# Designing a minibinder for a Knr4/Smi1-like protein

The target is a Knr4/Smi1-like domain-containing protein from Actinomycetes.

Target sequence: MTGYWETIAGWFAVHAPPCQEQLVASRGAEPSAVDALEVTVGETLPDDVRAHFLRHGGTGGVAFFEYSGLSVEGAARRWRGLGNLLAQGVFDGFVPRELAGDERVLSVWWSPGWLPFAQDGGGNLYCVDLDPPRAGARGQVIAWEVHGGPTRPLAPSFEEYLRHYRDELSSGRWVYDAYSGIFDRVGAGTSPQVLSDE

Starting binder: NRRFDQFRDSFAEQVEFAADRFPESVKPFFDEILREFERNFDEILEKNPGDDDKILKELNQLYWKSLIDLDELYRDLRRR

Predicted starting complex, target first:
Amino acid sequence: MTGYWETIAGWFAVHAPPCQEQLVASRGAEPSAVDALEVTVGETLPDDVRAHFLRHGGTGGVAFFEYSGLSVEGAARRWRGLGNLLAQGVFDGFVPRELAGDERVLSVWWSPGWLPFAQDGGGNLYCVDLDPPRAGARGQVIAWEVHGGPTRPLAPSFEEYLRHYRDELSSGRWVYDAYSGIFDRVGAGTSPQVLSDE
Amino acid sequence: NRRFDQFRDSFAEQVEFAADRFPESVKPFFDEILREFERNFDEILEKNPGDDDKILKELNQLYWKSLIDLDELYRDLRRR
């Protein structure tokens, strides 16, 4: 994963310099803080997830498309907050809207098996799935949307997600929009007109 | 009550995080979201003195509704 982050940082240096500055300034979590996160969620972390937190324990700025990497403390706070809502019955009767019947992800609004590792400005998350159904893979990466619940898996592991992300940034198909802090995909057809000062 | 204040502190933190993604000119929209949360927060406490279980239940509902409102504003401001 070291080479993946080096390539991503190189892309940021050219296309999104504030993101590069924040990513380079980020610090790894202490090993004991990652251990405490494992105790909090009641699960050991996959080796690639543990390595991520030891390298980038909170990115300050966006690092995963428009999502900012969470510290271990931030991850624990989001996990506990959603767990509290679940325990209080807030999600009773909620039906996930983004799964489209995918059996690889548990069909609930929130699960304590989902560990947040990144968030956007709306409180939407990327999570590592530590307790998937049989069809899924432990360590698979999902998104979680405040108004839609969990999504289908984005990747079978954090390392595979990071490799895919590196490849997507390197593809030339993405631009960073400094106004919104998001990444826009250059689509087929009229993308230059959309991206130009029109 | 520290347990109740955690709802306000948590929501305010989320609003600040969202607002930091945008120019100063749009921060008033985020300020209004937070003010509405705080008005409802105060009302829940005022109307249920001494009933901590009811307060906690209503604060959880308020917190969730307020997160929905924040995400809707965030999506609107992204212009996609």

Every structure and binding effect here is a computer prediction, not a measurement.

## Trial 1

Binder Asp71 rests against target Gly122 and Val146 and hydrogen-bonds to Asn124 and His147. Binder Arg75 also bonds to that histidine, while Arg80 has no lasting contact. Is the D71W+R75E+R80L variant a weaker or stronger predicted partner for the target?

Far weaker, it appears, with no reliable bound position. Bulky tryptophan may disrupt the aspartate's polar site, but no swap can be blamed individually. The starting binder remains the working design.

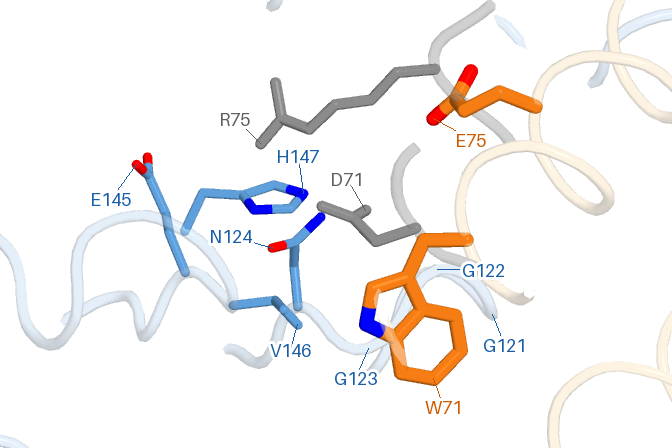
D71W+R75E near target Gly122, Asn124, Val146 and His147, with old side chains gray, new ones orange and target residues blue. The close-ups each come from a single predicted structure, whose polar contacts are dashed; the description keeps to bonds found in a majority of the models.

## Trial 2

Leu67, in binder helix 3, grazes target Gly122 and Val146. Is the L67M variant predicted to bind worse than the working design?

No, it is better. Met67 keeps those light contacts and also brushes target Arg78 and Gly123, so its longer, flexible chain may fit the surface more closely. L67M joins the working design.

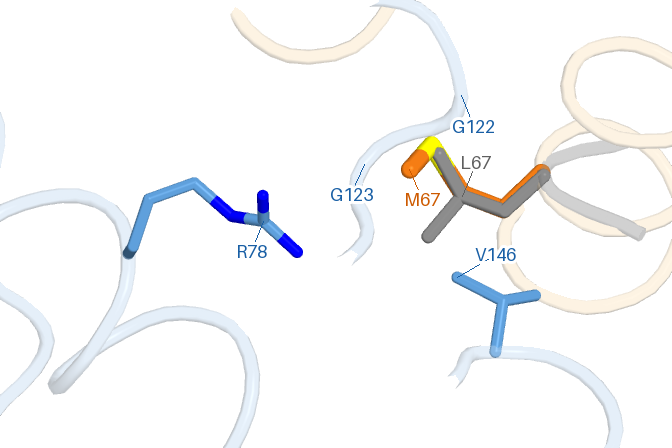
L67M with target Arg78, Gly122, Gly123 and Val146.

## Trial 3

Arg21, in binder helix 1, hydrogen-bonds to target Ser68. If the working design acquires R21K, which way does predicted binding move?

Probably nowhere. Lysine keeps the bond and settles against target Asp120 and Gly121, apparently a like-for-like replacement of a long, positive side chain. The swap is set aside.

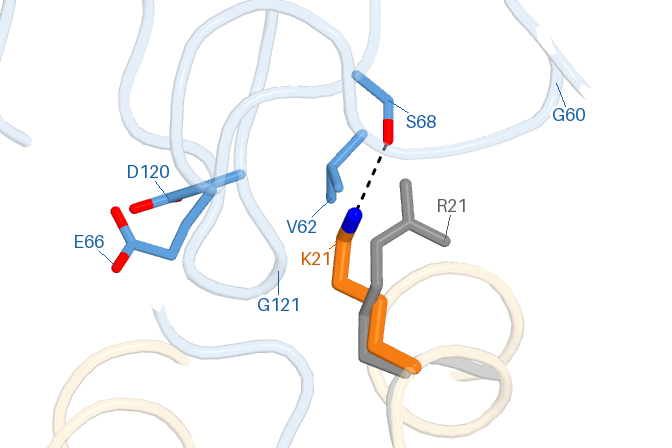
R21K with target Glu66, Ser68, Asp120 and Gly121.

## Trial 4

Glu46, in binder helix 2, has no lasting target contact. Is the E46A variant a weaker or stronger predicted partner?

Apparently neither. Alanine does not engage the target either, which likely explains the tie. The working design keeps Glu46.

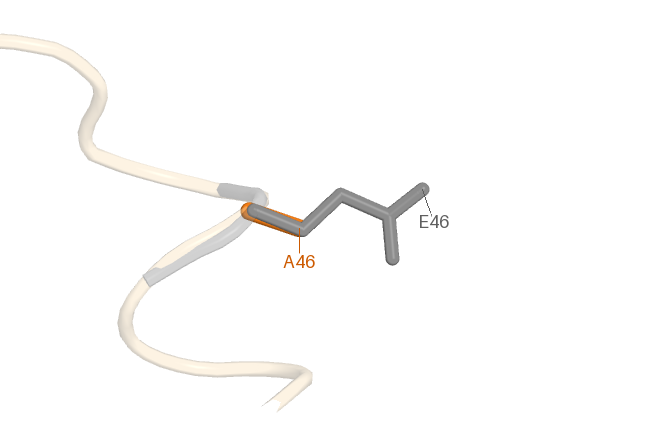
E46A, with no target residue close enough to show.

## Trial 5

Tyr74, in binder helix 3, lies against target Asp120, Gly121 and Gly122. Is the Y74R variant expected to bind worse than the working design?

Yes, far worse. Arginine keeps these contacts and adds salt bridges to target Glu66 and Asp120. However, binder Gln14 and Asn60 lose hydrogen bonds, and binder Trp64 leaves target Leu85. Glycines leave backbone exposed, which may suit a flat ring better than a charged chain. Tyr74 stays.

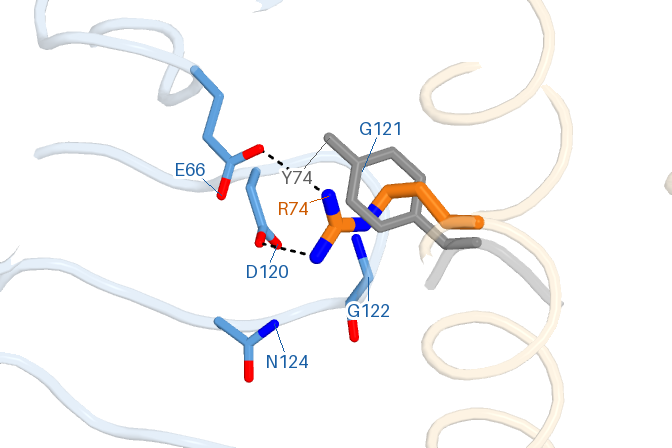
Y74R with target Glu66, Asp120, Gly121 and Gly122.

## Trial 6

Binder Asn60 hydrogen-bonds to target Asn84 and touches Leu85 and Gln88. Binder Trp64 nestles among target Leu85, Val90, Phe91, Phe94, Trp109, Trp144 and Val146, while binder Arg80 is unengaged. With N60S+W64V+R80E, which way does predicted binding move?

It most likely stays flat. Ser60 retains only target Gln88, Val64 retains target Leu85, Val90, Phe91 and Phe94, and Glu80 remains free. Binder Leu56 and Lys57 now reach target Gln88, perhaps offsetting the losses. The swaps are not kept.

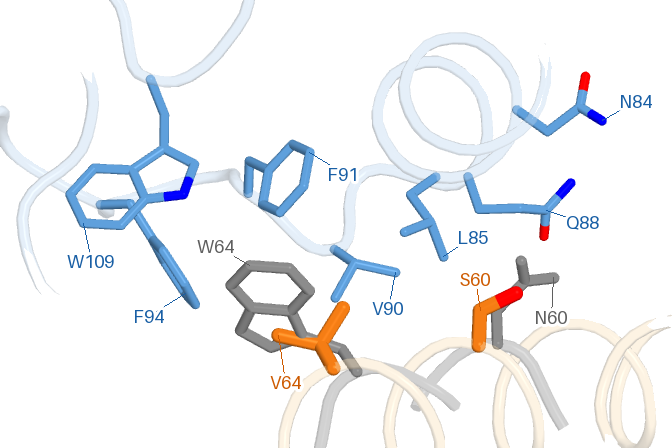
N60S+W64V with target Leu85, Gln88, Val90, Phe91 and Phe94.

## Trial 7

In the working design, Arg75 of helix 3 only skims target Asn124, Glu145 and His147. Is the R75Q variant a weaker or stronger predicted partner?

Neither, it seems. Glutamine brushes target Asp120 and Asn124, and the tie suggests that the positive charge contributes little. Arg75 stays.

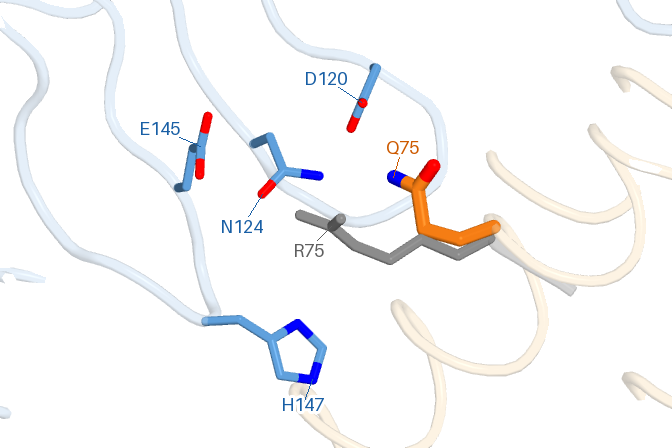
R75Q with target Asp120, Asn124, Glu145 and His147.

## Trial 8

Binder Glu13 forms a salt bridge with target Arg77, while binder Ala18 and Ile68 touch target Gly121 and Val146, respectively. Is E13A+A18G+I68K predicted to bind worse than the working design?

No, it is equivalent. The bridge disappears, and Gly18 and Lys68 only graze the target. These contacts may be dispensable, or the effects may cancel. The working design is unchanged.

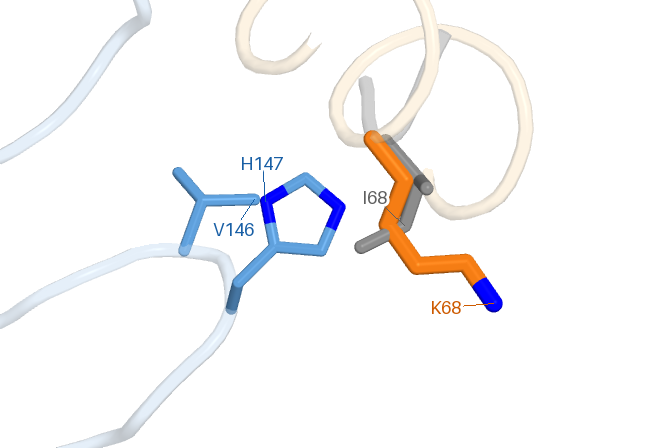
I68K with target Val146 and His147.

## Trial 9

Binder Tyr74 covers the target's Asp120 to Gly122 stretch. If the working design acquires Y74K, where does predicted binding go?

Sharply downward, most likely. Lysine forms a salt bridge with target Asp120 but leaves the glycines, and binder Asn60 loses its hydrogen bond. As with arginine, charge pairing seems a poor substitute for the ring, so Tyr74 stays.

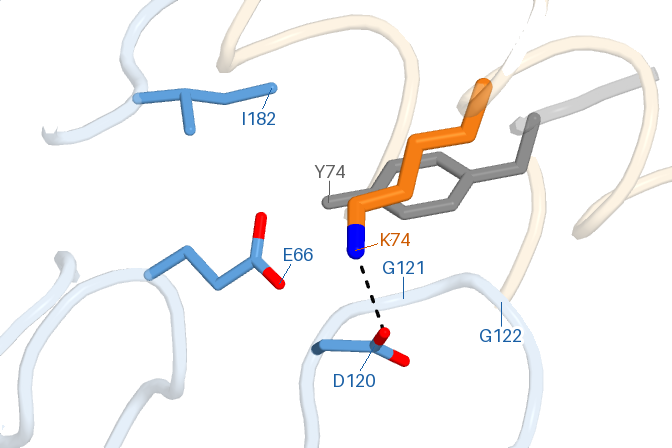
Y74K with target Asp120, Gly121 and Gly122.

## Trial 10

Ala18, in binder helix 1, sits against target Gly121. Is the A18Y variant a weaker or stronger predicted partner?

Much weaker, it appears, and no dependable complex emerges. Where a methyl group already reaches the target, there is probably no room for a ring. The swap is dropped.

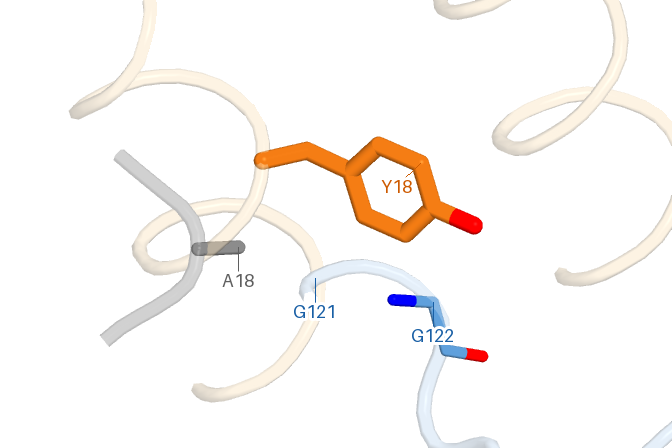
A18Y with target Gly121 and Gly122.

## Trial 11

Binder Ala18, Met67 and Asp71 border the target's Gly121 to Gly123 turn. Asp71 hydrogen-bonds to target Asn124 and His147, despite the like charge of target Asp120 nearby. Is A18L+M67Q+D71L expected to bind worse than the working design?

Yes, far worse, and the binder cannot be placed with confidence. Crowding at position 18 and lost hydrogen bonding at 71 are both plausible causes. None of the swaps is kept.

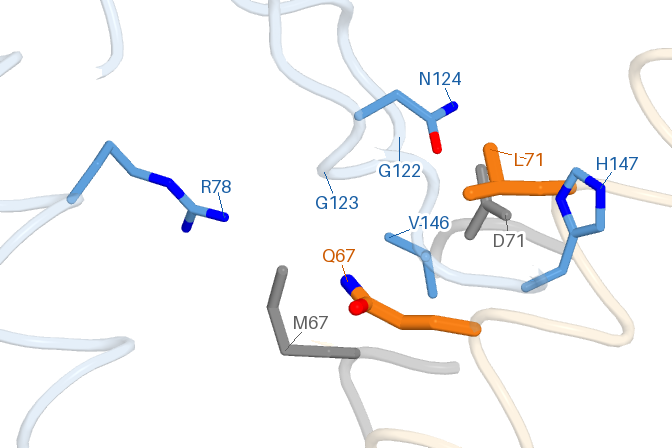
M67Q+D71L with target Gly122, Asn124, Val146 and His147.

## Trial 12

Binder Glu13 pairs with target Arg77, binder Tyr63 leans on target Leu85, and binder Glu72 grazes target His147. With E13R+Y63K+E72D, which way does predicted binding move?

Steeply downward, most likely. Asp72 gains a hydrogen bond to the histidine, but Arg13 puts positive charge beside target Arg77, and Lys63 leaves the leucine. Repulsion, lost packing or both may be responsible. The swaps are discarded.

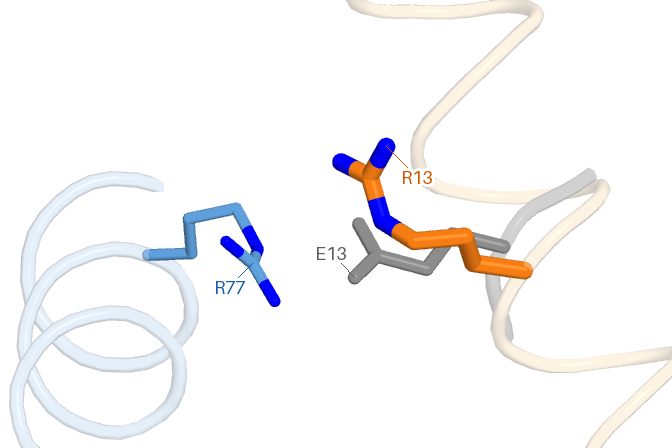
E13R with target Arg77.

## Trial 13

Binder Ala18 touches target Gly121, binder Arg21 bonds to target Ser68, and Ile33 in binder helix 2 has no lasting target contact. Is A18G+R21K+I33L a weaker or stronger predicted partner?

Stronger, it appears, and all three swaps enter the working design. Gly18 just brushes target Gly121, Lys21 hydrogen-bonds to the backbone of target Glu66, and Leu33 stays off the interface. Binder Gln14 gains a hydrogen bond to target Arg78. Helix 1 may seat more favorably, but R21K alone and the earlier set containing A18G both tie, so no single swap earns the credit.

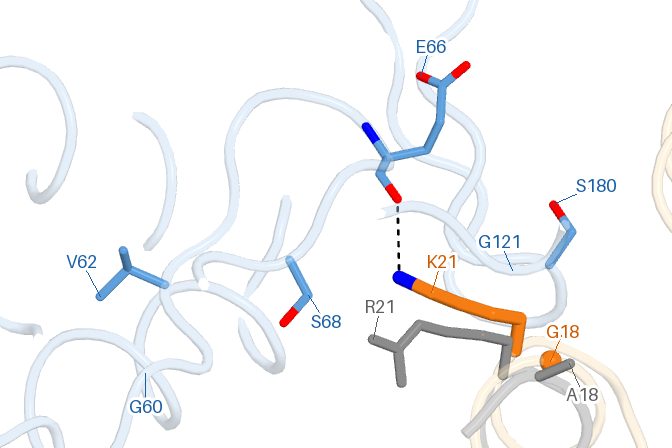
A18G+R21K with target Glu66, Ser68 and Gly121.

## Trial 14

Ser10, in binder helix 1, makes no consistent target contact. Is the S10D variant predicted to bind worse than the working design?

No, it is about equal, although binder Arg75 slips off target His147. Asp10 also finds no partner, so its charge probably matters little. Ser10 stays.

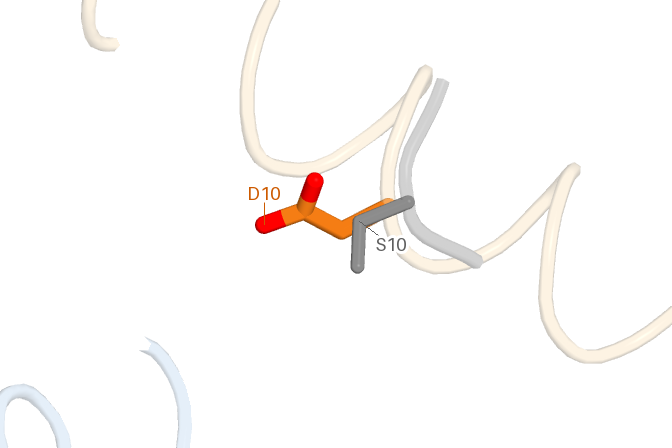
S10D, with no target residue close enough to show.

## Trial 15

Tyr63, in binder helix 3, rests on target Leu85. If the working design acquires Y63R, where does predicted binding go?

Far downward, most likely. Arginine still touches the leucine, but binder Trp64 no longer does, and binder Gln14 loses target Arg78. An aromatic ring probably suits this nonpolar spot better than a charged chain, consistent with the set containing Y63K. Tyr63 stays.

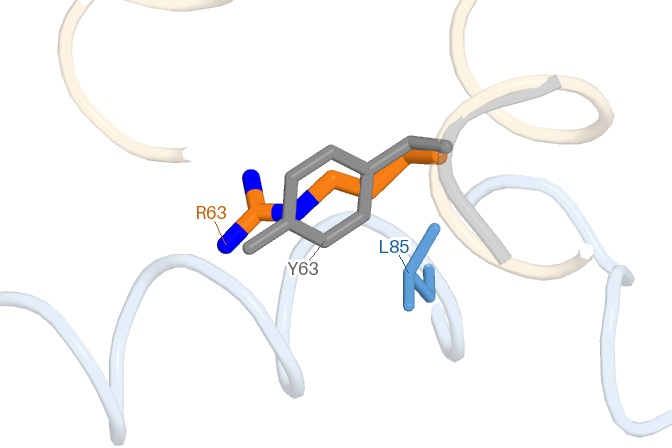
Y63R with target Leu85.

## Trial 16

Binder Tyr74 still lies across target Asp120, Gly121 and Gly122. Is the Y74D variant a weaker or stronger predicted partner?

Far weaker, it appears. Aspartate touches the glycines but brings negative charge near target Asp120, and binder Gln14 loses its hydrogen bond. Since both charges fare badly here, losing the ring is the likely common cause. The swap is dropped.

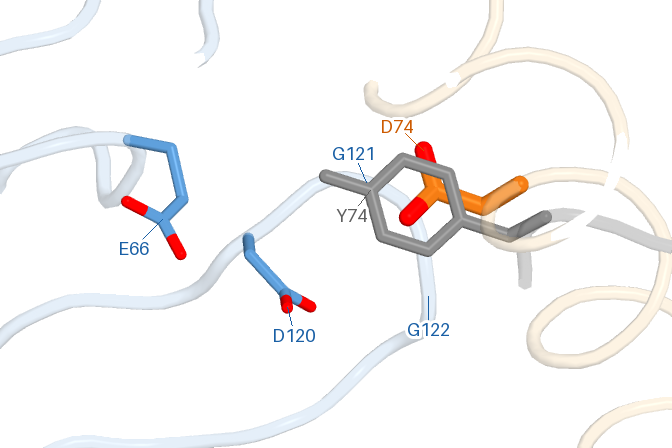
Y74D with target Asp120, Gly121 and Gly122.

## What the target wants

The best design carries A18G+R21K+I33L+L67M. It is predicted to bind far better than the starting binder, with a confidently modelled interface.

Final binder: NRRFDQFRDSFAEQVEFGADKFPESVKPFFDELLREFERNFDEILEKNPGDDDKILKELNQLYWKSMIDLDELYRDLRRR

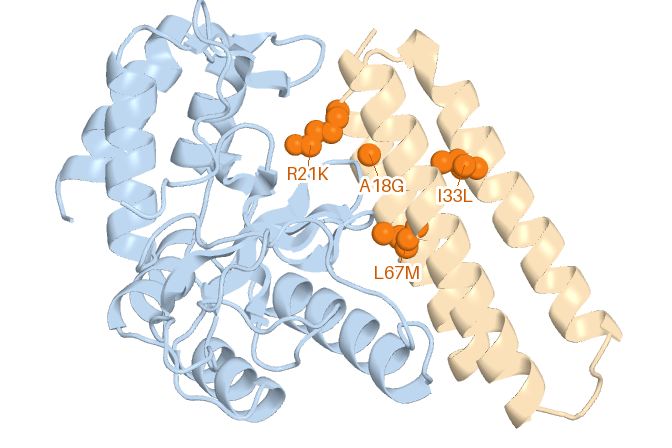
The final complex, with the target pale blue, the binder pale orange and changed side chains as orange spheres.

The predictions favor binder helices 1 and 3 fitting closely around the target's glycine-rich turn. In helix 3, they favor aromatic Tyr74 on that turn, aromatic Tyr63 on target Leu85, and flexible Met67. Small, polar Asp71 also seems important, though it is only ever replaced alongside other swaps. Binder Trp64 fills a hydrophobic patch, where valine is tolerated in one combination.

In helix 1, they favor a tiny residue at 18 and a long hydrogen-bond donor at 21. Binder Phe17 also lies against the turn, and binder Arg78 in helix 3 pairs with target Glu66, but neither is varied.

The predictions argue against charge at binder positions 63 and 74, bulk at 18 and, less certainly, large nonpolar residues at 71 or positive charge facing target Arg77. New salt bridges do not appear to repay the loss of a well-placed ring.